The target is a histidine-containing phosphotransfer protein 4-like from the alder Alnus glutinosa, possibly just one domain of it. The binding site is a largely helical, hydrophobic patch bordered by charged side chains, and the binder is a nanobody.

Target sequence: MASKSLEQQIATIRQSLFTEELILDEQFAKLEELEGEDDPNFAENFANIYLSESTKYIDTIEQTFEAIALDVAKLDECLDSFQRDSACLGANKVIIEITKMLHCCRRGDMEG

Starting nanobody: EVQLVESGGGLVQAGGSLRLSCVASGIDIDDFILAWYRQPPGNERDWVATILASLPYYADSVKGRFTVSRDNAKNTLYLQMNSLEPEDTATYYCWDKSNKIWGQGTLVTVSS

Folding the sequences together gives this model.
């Protein structure tokens, strides 16, 4: 039951990583304002790094939930890092799902 | 007023390790985009690594040998340099991309 709801949340995050609306326009524009002559693709480069690292976060979340004994501290740390990265890039749909997971994790309510 | 102060440079033998620190003052670094650059003697400044939130990325020449990290509680950016080579000899600068502020630099000399 919790694993089915969590599987849907993970699927939603995976799906949102490949949409054109992944990153909030206003936040991405702030990143573009930081581009200079020696790093003209700064915002695009970090968006690409975010996509690559997000796959690792998702894998870690899945592995943590598949473990015999749920390591809540490890899960919280992973979700917190993923949330901070997502906030810096304005990946709003990912932030929404992570926030739901963090809420459940911190209440001790792992039903999703 | 934001200030960045690097430390930890020195003379080291090839194959050795050093950890550089960059202490920020005047602001918290939690959401800042921070980078390490280096300037070899007589050459232009080269990008080494950048970190956004928890997302690091590296120049190809240092991947697997250098690790960038931050300790937000100490308001400090780190560069752990392992397997140092003479070609790593340079003055290392931290760069706050958000505020466009450079540190004063710390010299690293790698002898063969």
């Amino acid at each position: 039951m919790a694993s089915k709801s969590l599987e849907q949340q993970i699927a939603t995050i995976r799906q949102s990583l490949f949409t054109e609306e992944l990153i909030l326009d206003e936040q991405f524009a702030k990143l573009e304002e930081l581009e200079g002559e020696d790093d003209p693709n700064f915002a695009e480069n970090f968006a690409n790094i975010y996509l690559s690292e997000s796959t690792k976060y998702i894998d870690t979340i899945e592995q943590t939930f598949e473990a015999i004994a749920l390591d809540v501290a490890k899960l919280d740390e992973c979700l917190d890092s993923f949330q901070r990265d997502s906030a810096c890039l304005g990946a709003n749909k990912v932030i929404i799902e992570i926030t739901k997971m963090l809420h459940c994790c911190r209440r001790g309510d792992m039903e999703g | 007023e934001v200030q960045l102060v690097e430390s930890g440079g020195g003379l080291v033998q090839a194959g050795g390790s050093l950890r550089l620190s960059c202490v920020a003052s005047g602001i918290d670094i939690d959401d800042f985009i921070l980078a390490w650059y280096r300037q070899p003697p007589g050459n232009e400044r080269d990008w080494v690594a950048t970190i956004l939130a928890s997302l690091p990325y590296y120049a190809d020449s240092v991947k697997g040998r250098f690790t960038v990290s931050r300790d937000n509680a100490k308001n400090t950016l780190y560069l752990q340099m392992n397997s140092l080579e003479p070609e790593d000899t340079a003055t290392y600068y931290c760069w706050d991309k958000s505020n466009k502020i450079w540190g004063q630099g710390t010299l690293v000399t790698v002898s063969s």

Numbering runs sequentially along each chain, without an antibody scheme. All structures and binding effects here are computed, not measured, and may be mistaken.

At the start, the nanobody's CDR2 loop covers target Phe46, Ile49 and Asp85, while CDR1 and CDR3 meet target Leu34 and Phe42. Each candidate mutates the current lead, initially the starting nanobody, and is compared with it.

## Candidate 1: position 51

What does Ile51Val do in CDR2? It is predicted to be tolerated, with no real gain, so the lead stays. Ile51 only grazes target Phe46 and the shorter valine makes no lasting contact, so there is probably little to lose.

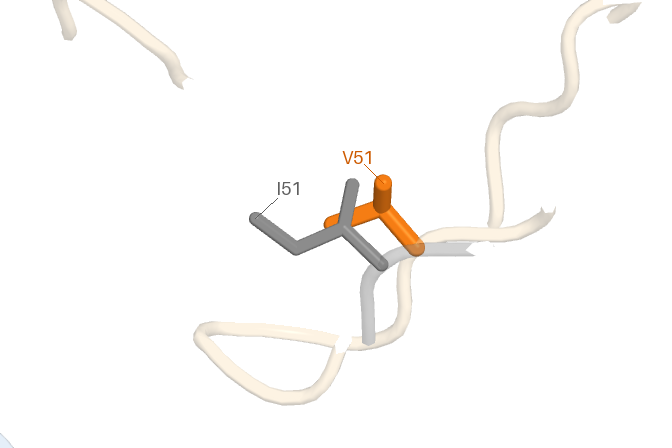
Ile51Val, with no target residue near enough to draw; close-ups show old side chains in gray, new ones in orange and target residues in blue. Dashes in these pictures mark polar contacts in a single prediction; the text follows the consensus of the predictions, so the two can differ.

## Candidate 2: positions 33, 54, 57 and 97

How do Ile33Met, Ser54Tyr, Tyr57Ile and Lys97Tyr fare together? Predicted binding is essentially unchanged, and none is kept. Met33 adds packing on target Leu31 and Phe46, while Ile57 trades target Ile49 for Phe42 and Asn45. Tyr54 gives up serine's side-chain hydrogen bonds to lie against target Ser81 and Arg84. Tyr97 leaves target Leu34 and Phe42 to hydrogen-bond with Asp38. Gains and losses may cancel.

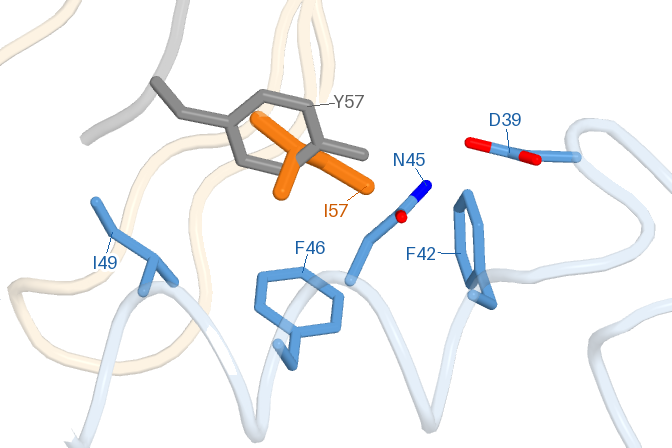
Tyr57Ile with target Phe42, Asn45, Phe46 and Ile49.

## Candidate 3: positions 56 and 98

What follows from Pro56Thr in CDR2 and Ser98Asn in CDR3? The pair is predicted to boost binding and becomes the current lead. Direct contacts explain little: Thr56, like the proline, only brushes target Ile49, and Asn98 just reaches target Leu34. Binder Asp30 gains a salt bridge to target Arg84, so the benefit may be indirect.

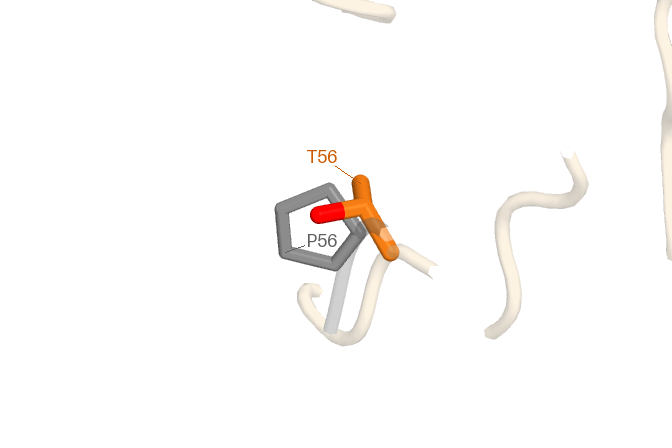
Pro56Thr, with no target residue close enough to show.

## Candidate 4: position 52

Does Leu52Met in CDR2 matter? It is predicted to be neutral, and the lead is unchanged. Both side chains rest against target Leu31, Phe46 and Cys88, suggesting that either medium-sized hydrophobic residue can fill this space.

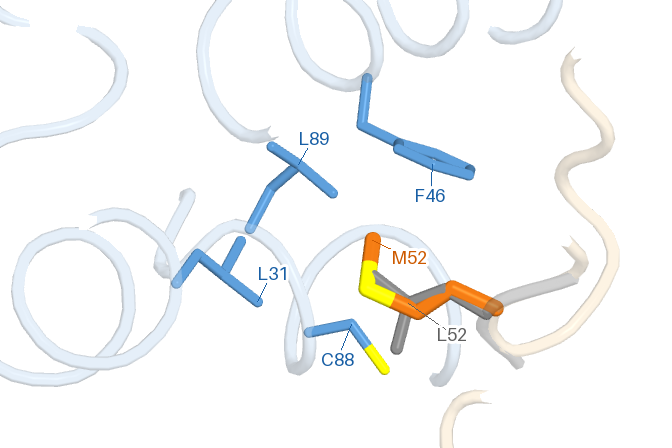
Leu52Met among target Leu31, Phe46, Cys88 and Leu89.

## Candidate 5: position 57

What about Tyr57Met in the binder's CDR2? This mutation is expected to enhance affinity and is carried forward. Methionine loses the tyrosine's hydrogen bond to target Asn45 but still packs against Asn45, Phe46 and Ile49. The ring and its hydroxyl appear dispensable, though the contacts do not show where the gain comes from.

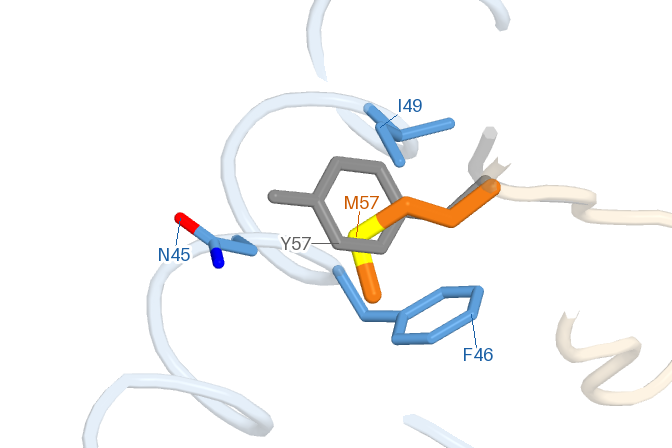
Tyr57Met beside target Asn45, Phe46 and Ile49.

## Candidate 6: positions 33 and 55

How does Ile33Met combine with Leu55Phe? The pair is predicted to be severely damaging and is dropped. No reliable bound arrangement emerges. In the lead, Leu55 nestles among target Phe46, Ile49, Tyr50, Glu53 and Asp85, where a rigid ring may fit poorly. Met33 was tolerated in candidate 2, which points toward Phe55 without proving it responsible.

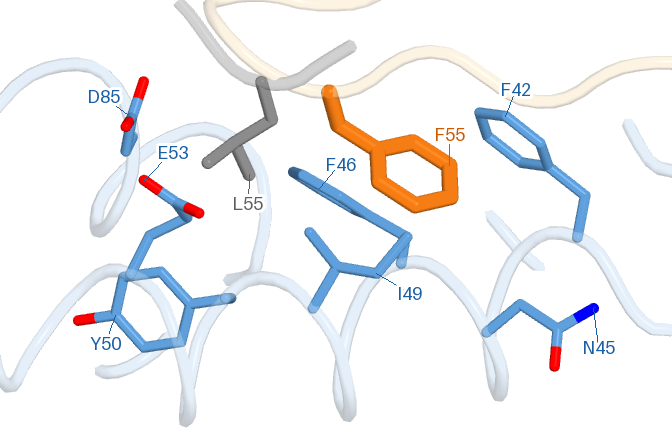
Leu55Phe with target Phe46, Ile49, Tyr50, Glu53 and Asp85.

## Candidate 7: positions 33 and 57

And Ile33Met with Met57Leu? This candidate underperforms in silico, so the lead holds. Met33 adds contact with target Leu34 and Leu57 with target Phe42, but binder framework residue Tyr37 loses its hydrogen bond to target Asp38. The extra packing may shift the nanobody at that bond's expense.

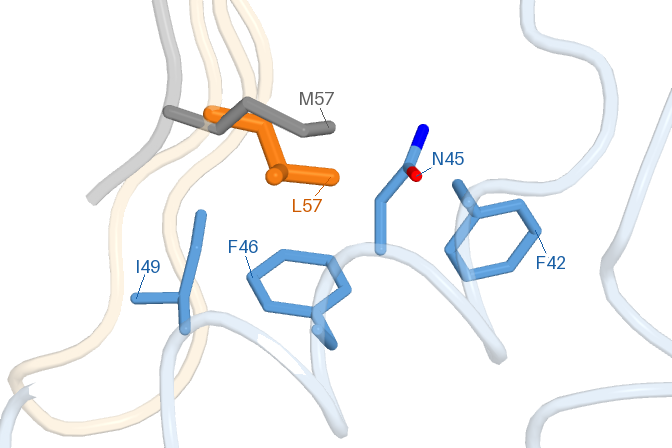
Met57Leu next to target Phe42, Asn45, Phe46 and Ile49.

## Candidate 8: position 50

What is the effect of Thr50Trp in CDR2? It is predicted to diminish binding and is not kept. Threonine sits against target Phe46, and tryptophan also reaches Phe42, but the bond from binder Tyr37 to target Asp38 again disappears. The bulky indole may push the partners out of alignment.

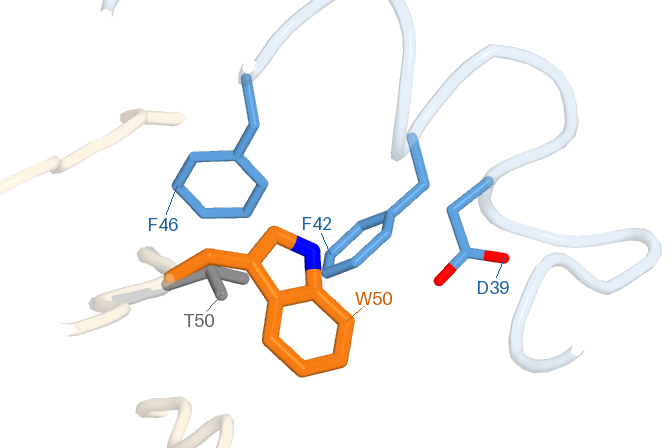
Thr50Trp near target Asp39, Phe42 and Phe46.

## Candidate 9: positions 30, 32, 52 and 57

What happens with Asp30Glu, Phe32Val, Leu52Met and Met57Asp? The set is predicted to be advantageous, and all four enter the current lead. In CDR1, Glu30 loses what was by now only a faint touch on target Arg84, and neither version of residue 32 makes lasting contact. Met52 preserves the leucine's packing. Asp57 stays against target Phe46 and Ile49 but leaves Asn45. These contacts do not explain the gain, and no single mutation can be credited.

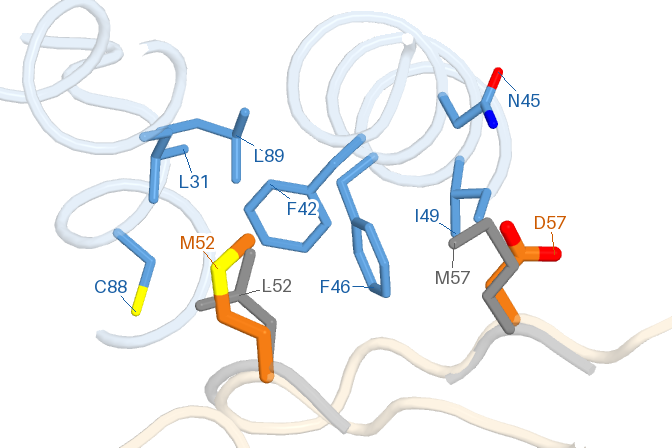
Leu52Met and Met57Asp with target Leu31, Asn45, Phe46, Ile49 and Cys88.

## Candidate 10: positions 53 and 97

How do Ala53Lys and Lys97Arg compare with the lead? They are expected to reduce affinity and are set aside. Arg97 retains the lysine's contacts: a hydrogen bond to the target Leu34 backbone, packing on Leu34 and Phe42, and a salt bridge to Asp39. Lys53, however, leaves the alanine's place against target Arg84 and Asp85 for Cys88, and binder Tyr37 loses its hydrogen bond. Position 53 seems the likelier cause.

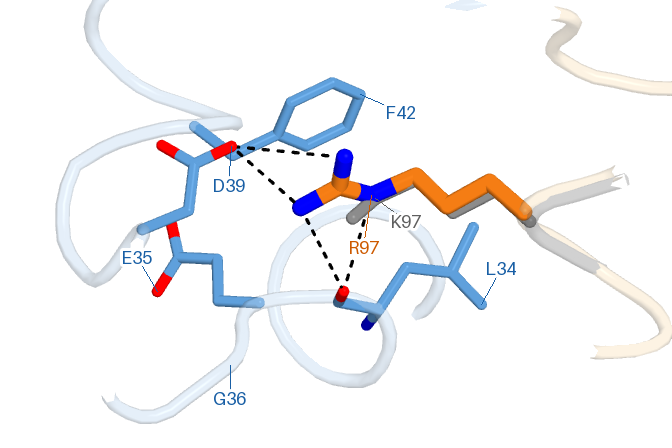
Lys97Arg with target Leu34, Asp39 and Phe42.

## Candidate 11: positions 53, 55, 56 and 97

What comes of Ala53Leu, Leu55Gly, Thr56Ser and Lys97Ser? The combination underperforms badly in silico and is discarded. The complex cannot be modelled with confidence. Glycine removes the side chain that packs among target Phe46, Ile49 and Tyr50, serine at 97 cannot form a salt bridge, and Leu53 adds bulk. Any of these could contribute.

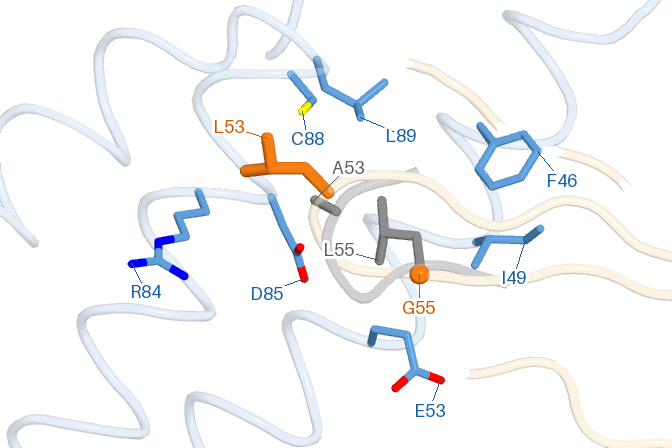
Leu55Gly and Ala53Leu, laid onto the earlier design's pose, with target Phe46, Ile49, Arg84, Asp85 and Cys88.

## Candidate 12: positions 55 and 97

What do Leu55Trp and Lys97Tyr do together? They are predicted to diminish binding sharply, and the lead stands. Again no dependable pose is found. Tryptophan may be too large for the leucine's niche, while tyrosine removes the positive charge paired with target Asp39. Candidate 2 tolerated Tyr97, though in a different background.

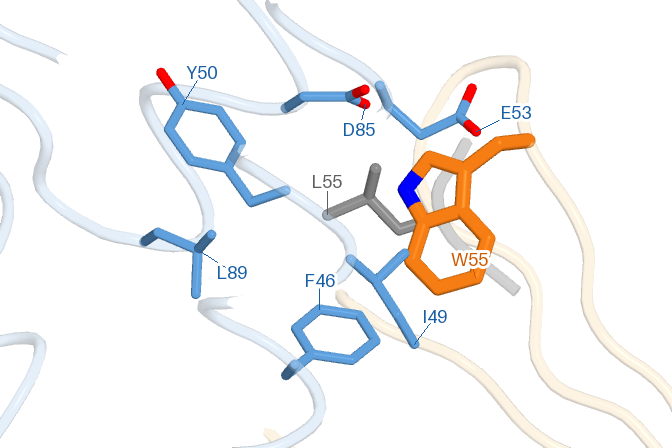
Leu55Trp among target Phe46, Ile49, Tyr50, Glu53, Asp85 and Leu89.

## Candidate 13: positions 33, 50, 55 and 57

How do Ile33Met, Thr50Asp, Leu55Met and Asp57Ser fare? Affinity is expected to fall steeply, so none is adopted. Asp50 brings a negative charge close to target Asp39, a likely repulsion. Met55 trades target Glu53 for Leu89, and Ser57 hydrogen-bonds to target Asn45 but leaves Ile49. Although Met33 packs more widely, binder Lys97 loses its hold on target Leu34.

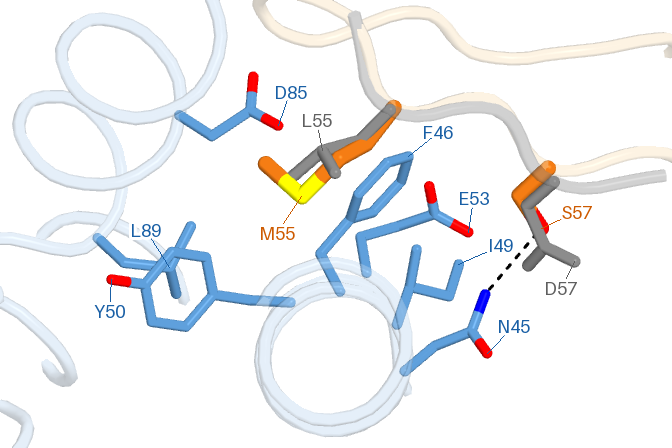
Leu55Met and Asp57Ser with target Asn45, Phe46, Ile49, Glu53 and Leu89.

## Candidate 14: position 28

Does Asp28Leu in CDR1 change anything? It is predicted to be tolerated without benefit, leaving the lead as it is. Neither side chain makes lasting contact with the target, which probably explains why swapping a charge for a hydrocarbon matters so little.

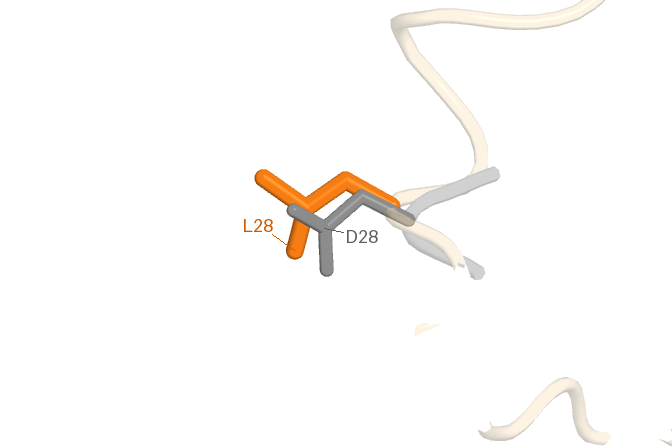
Asp28Leu, with no target residue within drawing range.

## Candidate 15: positions 50, 54, 57 and 98

What results from Thr50Leu, Ser54Tyr, Asp57Met and Asn98Gly? The set is predicted to be strongly damaging and is not kept. Tyr54 retains a backbone hydrogen bond to target Asp85 but loses the serine's side-chain bonds to target Tyr57 and Asp85. Leu50 extends to target Phe42, Met57 regains Asn45, and Gly98 still only skims Leu34. Binder Leu55 slips off target Ile49, hinting that the added bulk displaces CDR2.

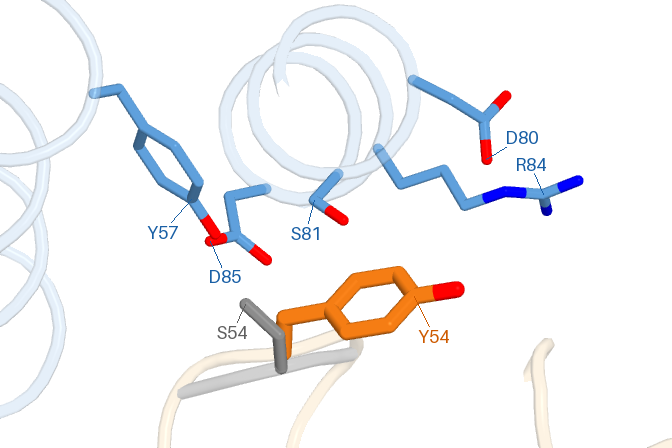
Ser54Tyr with target Tyr57, Ser81, Arg84 and Asp85.

## Candidate 16: positions 52, 53, 55 and 57

What of Met52Ile, Ala53Arg, Leu55Tyr and Asp57Met, all in CDR2? They underperform in silico, and the lead remains. Ile52 gives up target Leu31 and Cys88 for Phe42, and Met57 shifts off target Phe46. Arg53 forms a salt bridge with target Asp85 but sits near the like-charged Arg84. Tyr55 also bonds to Asp85, while binder Ser54 loses its bond to target Tyr57 and its backbone bond to Asp85. The new polar contacts seem not to repay the disruption.

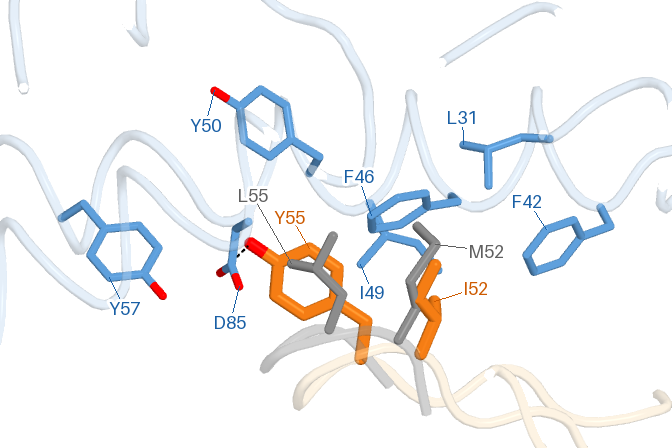
Leu55Tyr and Met52Ile with target Leu31, Phe42, Phe46, Ile49, Tyr50 and Asp85.

## Candidate 17: position 53

What does Ala53Leu do alone? It is expected to reduce affinity greatly and is rejected. Leucine keeps the alanine's contacts with target Arg84 and Asp85 and adds Cys88, so lost packing is not the explanation. More likely, only a small side chain fits against this helix, consistent with the setbacks involving lysine and arginine here.

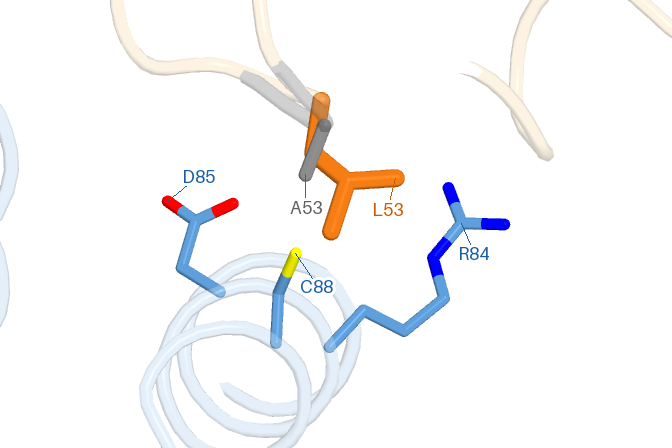
Ala53Leu against target Arg84, Asp85 and Cys88.

## Candidate 18: positions 56 and 97

How do Thr56Ser and Lys97Gln perform? The pair is predicted to diminish binding and is not adopted. Ser56 grazes target Phe46 and Ile49 just as threonine does. Gln97 keeps the hydrogen bond to the target Leu34 backbone but loses the packing on Leu34 and Phe42 and the salt bridge to Asp39, making it the likelier cause. Binder Tyr37 also loses its bond to target Asp38.

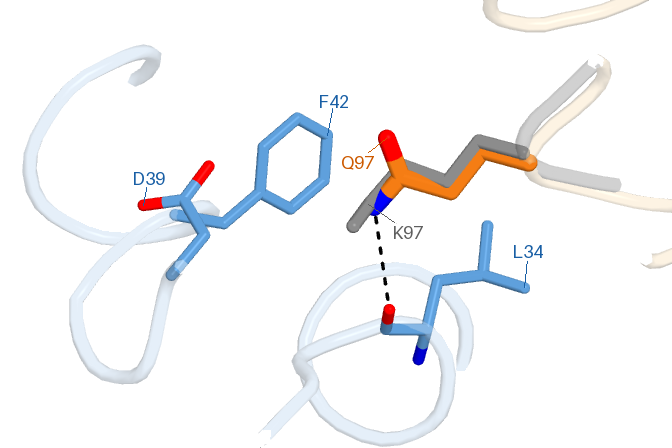
Lys97Gln with target Leu34, Asp39 and Phe42.

## What the predictions favor

The best design overall is candidate 9, which differs from the start by Asp30Glu, Phe32Val, Leu52Met, Pro56Thr, Tyr57Asp and Ser98Asn. It far outperforms the starting nanobody in silico, and its interface is modelled with moderate confidence.

Final nanobody: EVQLVESGGGLVQAGGSLRLSCVASGIDIEDVILAWYRQPPGNERDWVATIMASLTDYADSVKGRFTVSRDNAKNTLYLQMNSLEPEDTATYYCWDKNNKIWGQGTLVTVSS

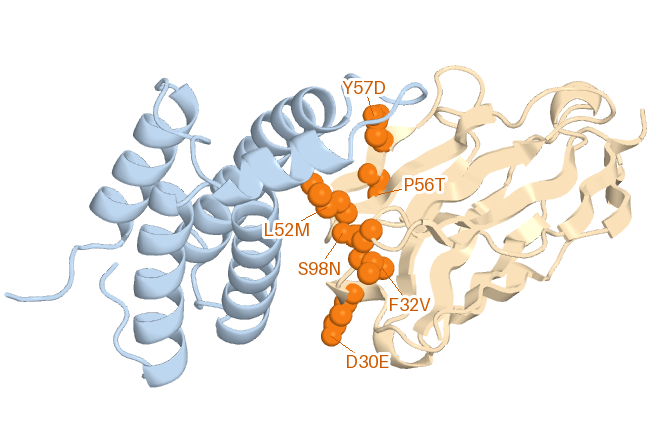
The whole final complex, with the target in pale blue, the binder in pale orange and side chains that differ from the start as orange spheres.

CDR2 carries most of the interface. The predictions favor leucine at binder position 55, among target Phe46, Ile49 and Tyr50; every replacement fared worse, although none was tested alone. Leucine or methionine suits position 52, against target Leu31, Phe46 and Cys88. Small residues are preferred nearby: threonine at 50, alanine at 53, and serine at 54 for its hydrogen bonds to target Tyr57 and Asp85. Binder position 57 needs no aromatic ring, with methionine and aspartate both appearing in improved designs.

At the other edge, binder Ile33 rests on target Phe42, and the predictions favor Lys97, whose long chain packs on target Leu34 and Phe42 while its charge pairs with Asp39. The hydrogen bond from binder Tyr37 to target Asp38 seems worth preserving, since several poorer candidates lose it.

They disfavor bulk at binder positions 50 and 53, and probably rings at 55 and like charges beside target Asp39 or Arg84. Added contacts often accompany weaker predicted binding, so this site appears to reward a close fit more than a larger side chain.